# Editing a helical minibinder against a DUF4136 domain-containing protein

The target, from a Paracoccaceae bacterium: MKLYFEMWKPLLILTFFFFTGCSISDYPSTITPAQPIGDFKLGHLVVKAEAAQKGFFSRNASKTVLEETLKKKLSKSLVNQNGEHFFHISVVVSGYVLAQPGIPILLSPKSVLILDVFLFDDQTQKKVFEKPTRFTIFESFSTDTLLGTGLTLTAEEQLDDLTTIAVYKISNWLVKNKEVFNKKL

The starting 70-residue binder: MSDEFEKKLSEILEDYGKKQKKKMEEVQKGKKTTAEKVKAFEKLDLSDLYKEFDKKAEKLMKEYKKEKKK

The predicted pose of the binder on its target:
């Protein structure tokens, strides 16, 4: 009886893990101000996408629209940060895929956005981190991926989704690293 | 003056992006899927490009700060 009871514990743990391992919560669909970062204020924000690599089966994105959208959204996310120390942000878009509509998920690539973020401290005039931080952003999990050729997003809607998620992740990364922003003069 | 700083920083960042793209294309040659290409890019050593960008950006910040003191 005791041996039988011990064999069931691993199975119950595995079953519980499967049911709790899938989240249906999505990232925010709109830009909201970031949580407090610390003694941080946005200085200059530069976004370059001119050299972004388009995936082989990707729909096109305007590089100018991508640059302006990321700059606008990230600025909006950081607008409430009123610290005394300025930090400069440089963002390079390394590549993207805007997945083709109506293709079954098993046959088409997922939409992705890859970017690198460089952070500089205006006071020290030096980089904050040894290396830039890379963000690889996949499209939100949706019913389209479950239904195959179900609901499809336009290229503009895909780009809006990816850039909103990117800005959310960048902003959260800054919040997570708030120890960096508690420097004294 | 701050507009000139941002313009020059944009130029330095664009140059970095072009060099990164060339290195990406080299390591992704022969890869067929997005996942393979992303993985190859994640393994790419960009340390020399990071150092070059950092030097140029830090030099620009120092020049910007000197001009503000005038």
């Amino acid at each position: 009886m005791k041996l039988y009871f011990e064999m069931w514990k691993p199975l119950l743990i595995l079953t519980f893990f499967f049911f709790t391992g899938c989240s249906i919560s999505d990232y925010p669909s709109t830009i909201t101000p970031a949580q407090p970062i610390g003694d941080f204020k946005l200085g200059h924000l530069v976004v370059k996408a001119e050299a972004a690599q388009k995936g082989f089966f990707s729909r096109n994105a305007s590089k100018t629209v991508l640059e302006e959208t990321l700059k606008k959204k990230l600025s909006k996310s950081l607008v409430n940060q009123n610290g005394e120390h300025f930090f400069h942000i440089s963002v390079v878009v390394s590549g993207y895929v805007l997945a083709q509509p109506g293709i079954p998920i098993l046959l088409s690539p997922k939409s992705v956005l890859i970017l690198d973020v460089f952070l500089f401290d205006d006071q020290t005039q030096k980089k904050v981190f040894e290396k830039p931080t890379r963000f690889t952003i996949f499209e939100s999990f949706s019913t389209d991926t479950l239904l195959g050729t179900g609901l499809t997003l336009t290229a503009e809607e895909q780009l809006d989704d990816l850039t909103t998620i990117a800005v959310y992740k960048i902003s959260n990364w800054l919040v997570k690293n708030k120890e960096v922003f508690n420097k004294k003069l | 003056m701050s507009d000139e700083f941002e313009k020059k920083l944009s130029e330095i960042l664009e140059d970095y992006g072009k060099k990164q793209k060339k290195k990406m294309e080299e390591v992704q040659k022969g890869k067929k899927t997005t996942a393979e290409k992303v993985k190859a890019f994640e393994k790419l050593d960009l340390s020399d490009l990071y150092k070059e960008f950092d030097k140029k950006a830090e030099k620009l910040m120092k020049e910007y700060k000197k001009e503000k003191k005038k």

The site is mostly a face of target β-strands. Binder helix 1 runs across target His44, Val46, Lys48 and Val92, helix 2 sits by target Ile114 and Arg134, and helix 3 covers target Phe118, Phe120 and Lys127.

All structures and binding effects here are model predictions, not experimental findings. Each design is compared with the parent sequence, the best one so far.

## Helices 1 and 3 on the strands

What does K62Y, in helix 3, do?

Prediction: The complex is about as stable as before. Tyrosine rests against target Gln125 just as lysine does, so the ring finds no new partner.

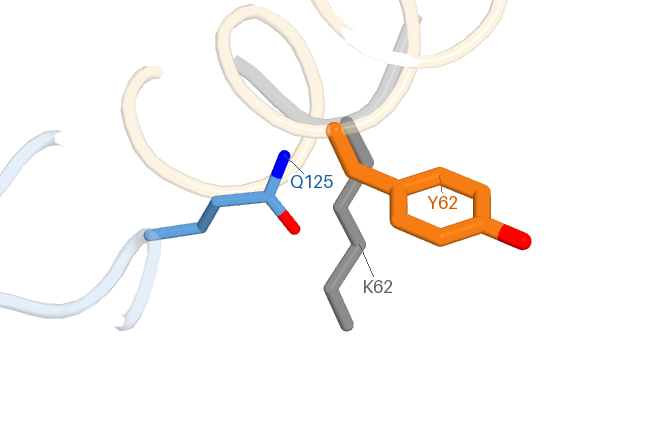
K62Y beside target Gln125, with the old side chain gray, the new one orange and target residues blue. Only one of the repeated predictions is pictured each time, with dashes for its possible hydrogen bonds; only those that persist from model to model count as bonds in the text.

How does M24Q, in helix 1, fare?

Prediction: It is predicted to stabilize the complex and becomes the parent sequence. Methionine packs against target Gln53 and Ser94. Glutamine keeps the Gln53 contact and hydrogen-bonds to the Ser94 backbone. Satisfying that backbone group plausibly explains the gain, even though binder Gln20 and Gln28 each lose a hydrogen bond.

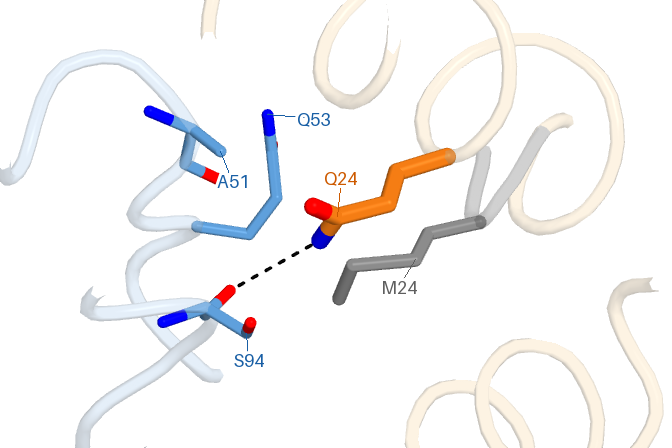
M24Q with target Ala51, Gln53 and Ser94.

What about L13Q, earlier in the same helix?

Prediction: This edit is expected to destabilize the complex. Leucine nestles among target Val46, Lys48, Ser90 and Val92. Glutamine keeps those neighbors and adds hydrogen bonds to Ser90 and the backbones of target Val46 and Val91. These probably fail to repay the cost of stripping water from an amide in a valine-lined spot.

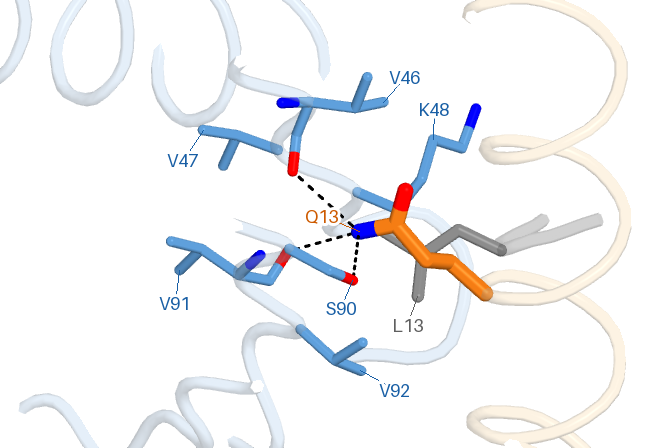
L13Q among target Val46, Lys48, Ser90, Val91 and Val92.

What follows from E6T/G17K/K31I/Y64H?

Prediction: The complex is strongly destabilized, and no reliable binding pose emerges. In the parent sequence, binder Glu6 hydrogen-bonds to target His44 and forms a salt bridge with target Lys71, while the other three residues only graze the target. Losing that charge pair or crowding position 17 could be responsible, but the effects cannot be separated.

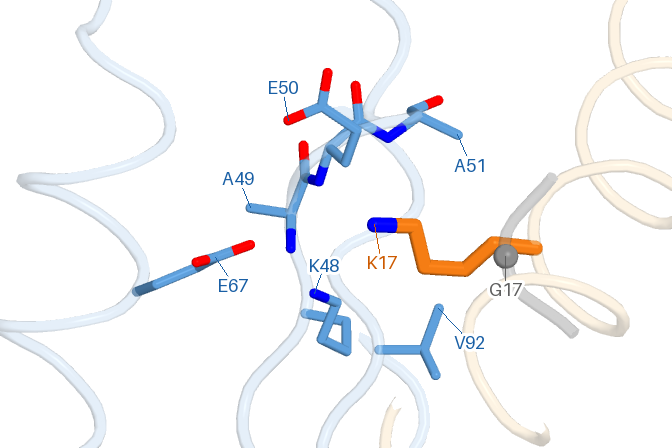
G17K near target Lys48, Glu50, Ala51 and Val92.

How does the complex respond to K18R/D54K/A57S/E58D?

Prediction: The set is predicted to destabilize it. Binder Lys54 gives up aspartate's salt bridge to target Lys127. Binder Asp58, shorter than glutamate, loses target Phe120, Lys126 and a hydrogen bond to the Lys127 backbone. Binder Arg18 leaves target Glu50, while binder Ser57 still touches Phe120. The losses around Lys127 are plausible causes, though unproven.

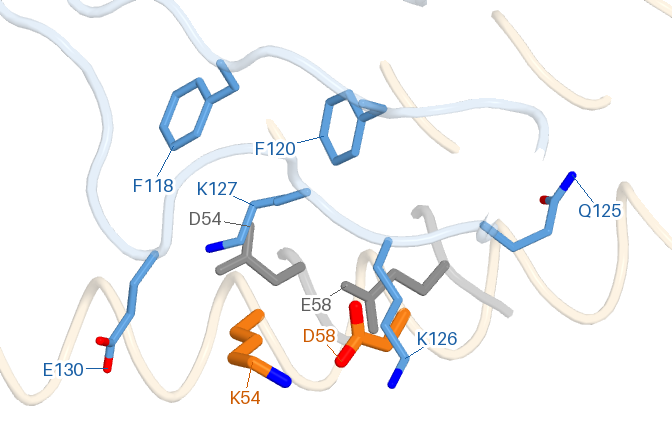
D54K and E58D by target Phe120, Lys126 and Lys127.

## Helix 2 and the flanks of the site

Does T34S, in helix 2, matter?

Prediction: Stability is essentially unchanged. Both residues carry a hydroxyl and hydrogen-bond to the backbone of target Phe56, so threonine's methyl appears dispensable.

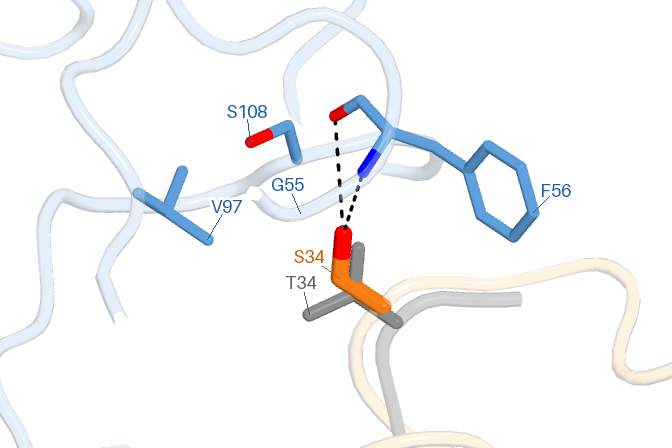
T34S near target Gly55, Phe56 and Ser108.

What happens with M61L, in helix 3?

Prediction: The complex neither gains nor loses appreciably. Leucine retains target His88 and Gln125 but exchanges target Phe120 and Lys126 for Asp122. Either hydrophobic side chain seems to serve.

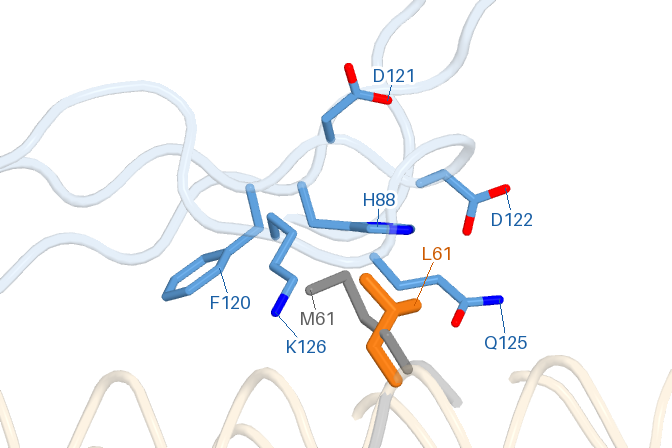
M61L among target His88, Phe120, Asp122, Gln125 and Lys126.

What is the effect of the charge reversal K39E, in helix 2?

Prediction: Little change is expected. Neither side chain has a lasting contact with the target, which probably explains the indifference.

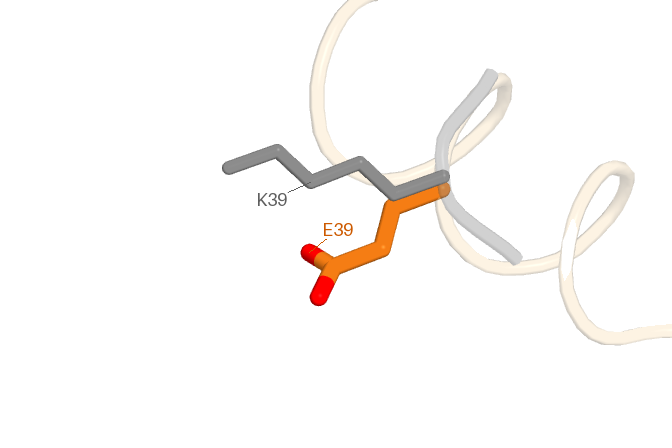
K39E, with no target residue close enough to be drawn.

And E14N, in helix 1?

Prediction: Stability stays roughly level. Asparagine still lies against target Lys48, losing glutamate's salt bridge to it but also escaping the like charge of target Glu50. The two effects may cancel.

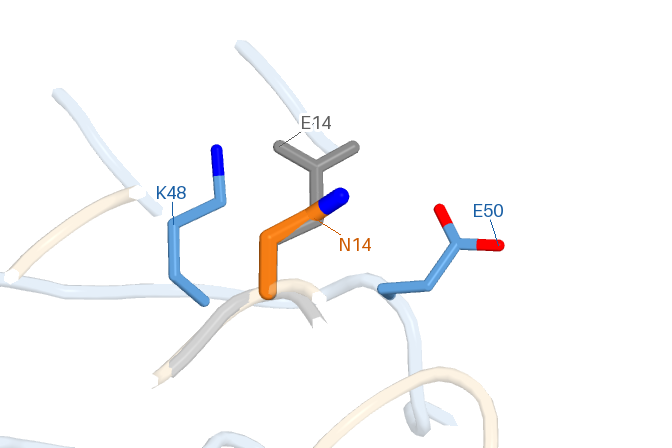
E14N with target Lys48 and Glu50.

## The His44 edge and the Phe120 patch

With the parent sequence still carrying only M24Q, what does E6H/F53M/E58Y/M61Q do?

Prediction: It is predicted to destabilize the complex severely, leaving no dependable pose. The edits remove binder Glu6's charge and replace three residues that cover target Phe120, including binder Phe53, which also meets target Ser90 and Phe118. Disturbing both regions together may be too much, but no single edit can be blamed.

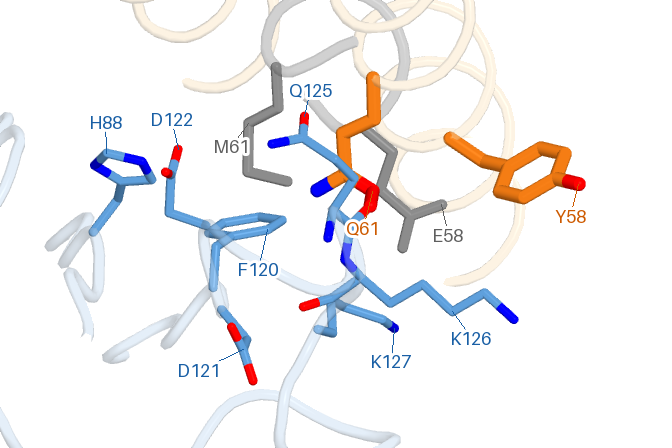
M61Q and E58Y around target His88, Phe120, Gln125 and Lys127.

How about F5V/K21M/E42Q/E58F?

Prediction: A large destabilization is computed. Binder Val5 keeps target His44 but, smaller than phenylalanine, misses target His88. Binder Phe58 packs against target Phe120 and Gln125, yet cannot make glutamate's hydrogen bond to the target Lys127 backbone. Binder Met21 keeps target Ala51, and binder Gln42 loses a faint contact with target Arg134. Positions 5 and 58 are the likelier culprits.

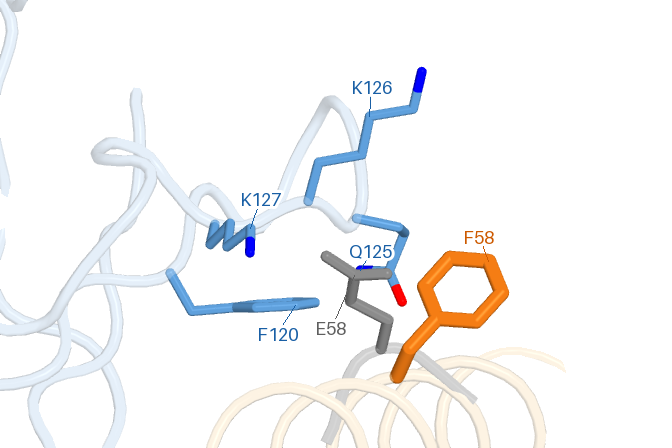
E58F with target Phe120, Gln125, Lys126 and Lys127.

Where does L13Q/T33A/F53L/D54I lead?

Prediction: The complex is sharply destabilized, and the binder cannot be placed with confidence. L13Q is already unfavorable alone. Here the binder also loses Phe53's ring against target Phe118 and Phe120, and Asp54's charge beside target Lys127, which may compound the damage. Binder Thr33 only brushes target Phe56 in the parent sequence.

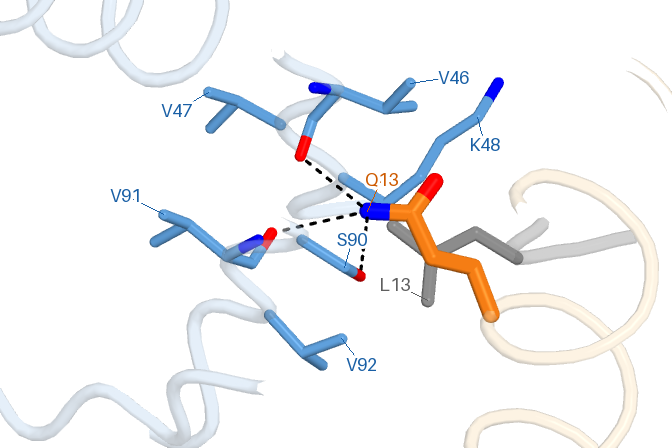
L13Q beside target Val46, Lys48, Ser90 and Val92.

## The Phe56 loop and Arg134

What does K37R, in helix 2, change?

Prediction: The effect on stability is negligible. Arginine still leans on target Phe56 but lacks lysine's hydrogen bond to the backbone of target Lys54, suggesting that this bond is not critical.

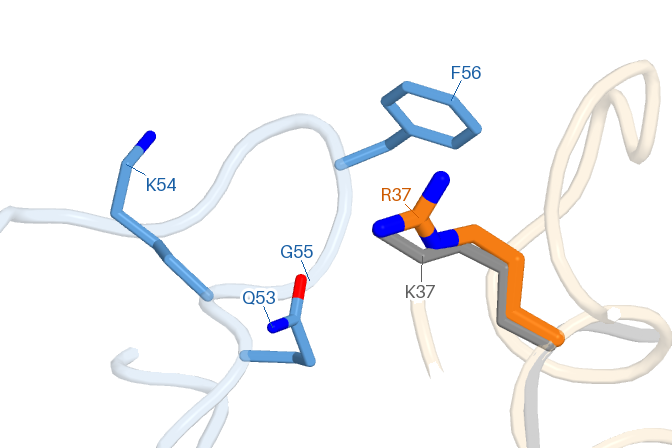
K37R along target Gln53, Lys54, Gly55 and Phe56.

What comes of S10I/K32V/E42W/D54N?

Prediction: These edits are expected to destabilize the complex. Binder Ile10 keeps target Val46 but loses serine's hydrogen bond to target Lys48. Binder Asn54 touches target Phe120 and Lys127 without the salt bridge. Binder Trp42 packs against target Arg134, and binder Val32, like lysine, skims target Phe56. The added packing apparently does not offset the lost polar contacts.

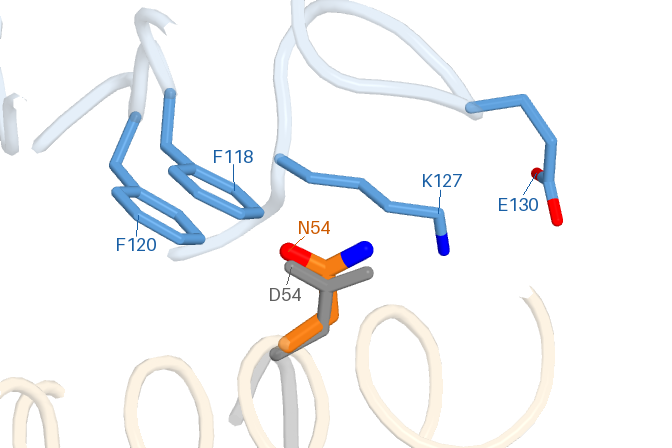
D54N near target Phe118, Phe120 and Lys127.

What results from K37Q/F41M/E42N/M61L?

Prediction: The combination is predicted to stabilize the complex and becomes the parent sequence. Binder Gln37 packs against target Gly55 and shifts its backbone hydrogen bond from target Lys54 to Phe56. Binder Met41 trades phenylalanine's packing on target Ser94 and Arg134 for Gln53 and Ile114, while its backbone hydrogen-bonds to Arg134. Binder Asn42 also bonds to Arg134, which glutamate hardly reaches. Binder Leu61 keeps target His88 and Gln125.

Because M61L alone is neutral, the gain probably comes from helix 2, though none of those three edits is tested separately.

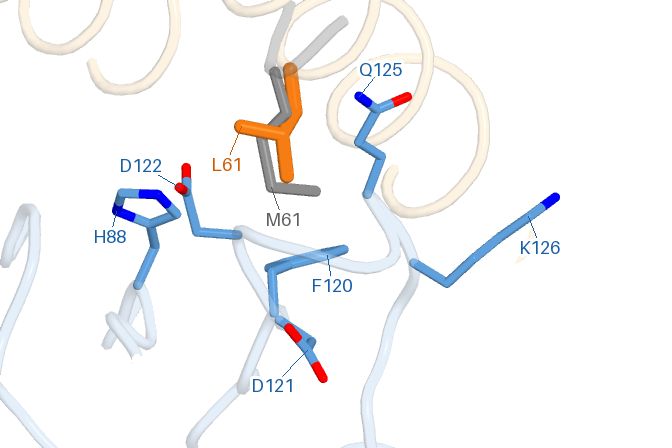
M61L with target His88, Phe120, Asp122 and Gln125.

## Along helix 1

On this parent sequence, how does E6F/Q20H/Q24N/K62Y do?

Prediction: The design is computed to destabilize the complex. Binder Phe6 packs against target Val46, giving up glutamate's bonds to target His44 and Lys71. Binder His20 still hydrogen-bonds to target Ser94, and binder Asn24 preserves the backbone bonds to target Ala51 and Ser94. Binder Tyr62, neutral earlier, just brushes target Gln125. Position 6 is therefore the leading suspect.

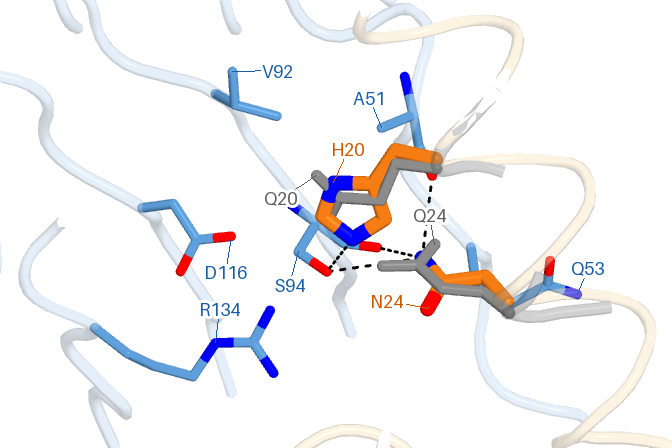
Q20H and Q24N by target Ala51, Gln53 and Ser94.

What does G17A do?

Prediction: Stability is much the same. Like glycine, alanine only skims target Glu50 and Ala51, adding a light touch on target Lys48. A methyl seems to fit without contributing much.

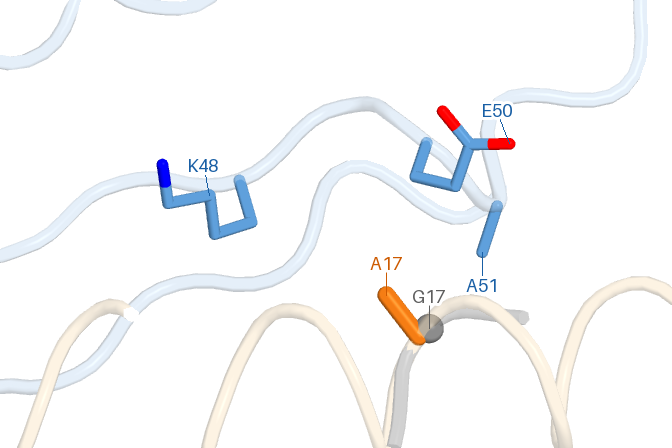
G17A near target Lys48, Glu50 and Ala51.

And S2H, near the binder's N-terminus?

Prediction: No meaningful shift is expected. Serine grazes target His44, and histidine makes no persistent contact, so the position appears peripheral.

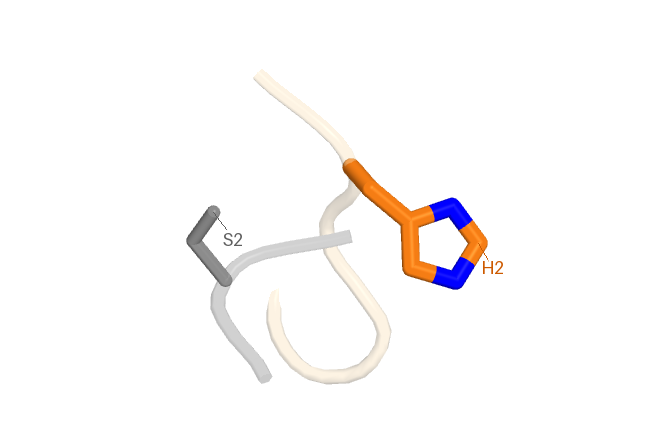
S2H, with the old binder laid onto the new pose and no target residue close enough to be drawn.

## What the target asks of a binder

The best design carries M24Q/K37Q/F41M/E42N/M61L and is predicted to form a more stable complex than the starting binder, with a confidently modelled interface.

Its sequence: MSDEFEKKLSEILEDYGKKQKKKQEEVQKGKKTTAEQVKAMNKLDLSDLYKEFDKKAEKLLKEYKKEKKK

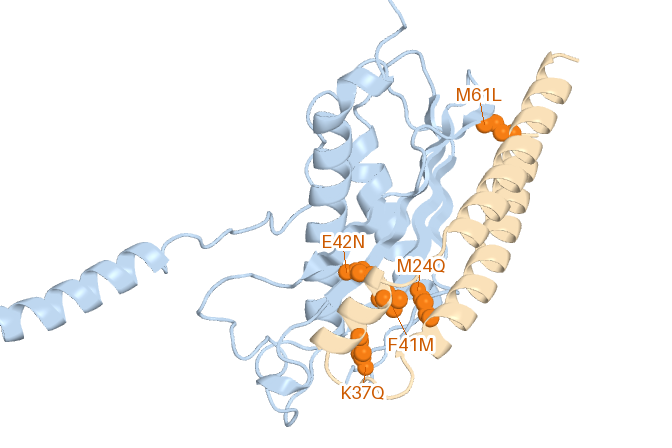
The whole final complex, with the target pale blue, the binder pale orange and side chains that differ from the start as orange spheres.

The predictions favor a hydrophobic center, with binder Leu13 against target Val46 and Val92, and binder Tyr16, Tyr50 and Phe53 around target Phe118. Binder Phe5 covers target His44 and His88, and position 61 accepts methionine or leucine.

Around that center they favor polar groups that reach specific partners. Binder Gln24, the only edit predicted to stabilize the complex on its own, bonds to the target Ser94 backbone. Binder Gln37, Met41 and Asn42 are favored as a set along the target's Phe56 loop, Ile114 and Arg134.

They also favor keeping binder Glu6 by target His44 and Lys71, and binder Asp54 and Glu58 by target Lys127. Every design replacing one of these acids is predicted to be less stable, although always alongside other edits. The same caveat applies to replacing binder Phe5 or Phe53, or putting lysine at position 17. The clearest single edit to avoid is glutamine at binder position 13, where extra hydrogen bonds do not appear to substitute for a well-placed leucine.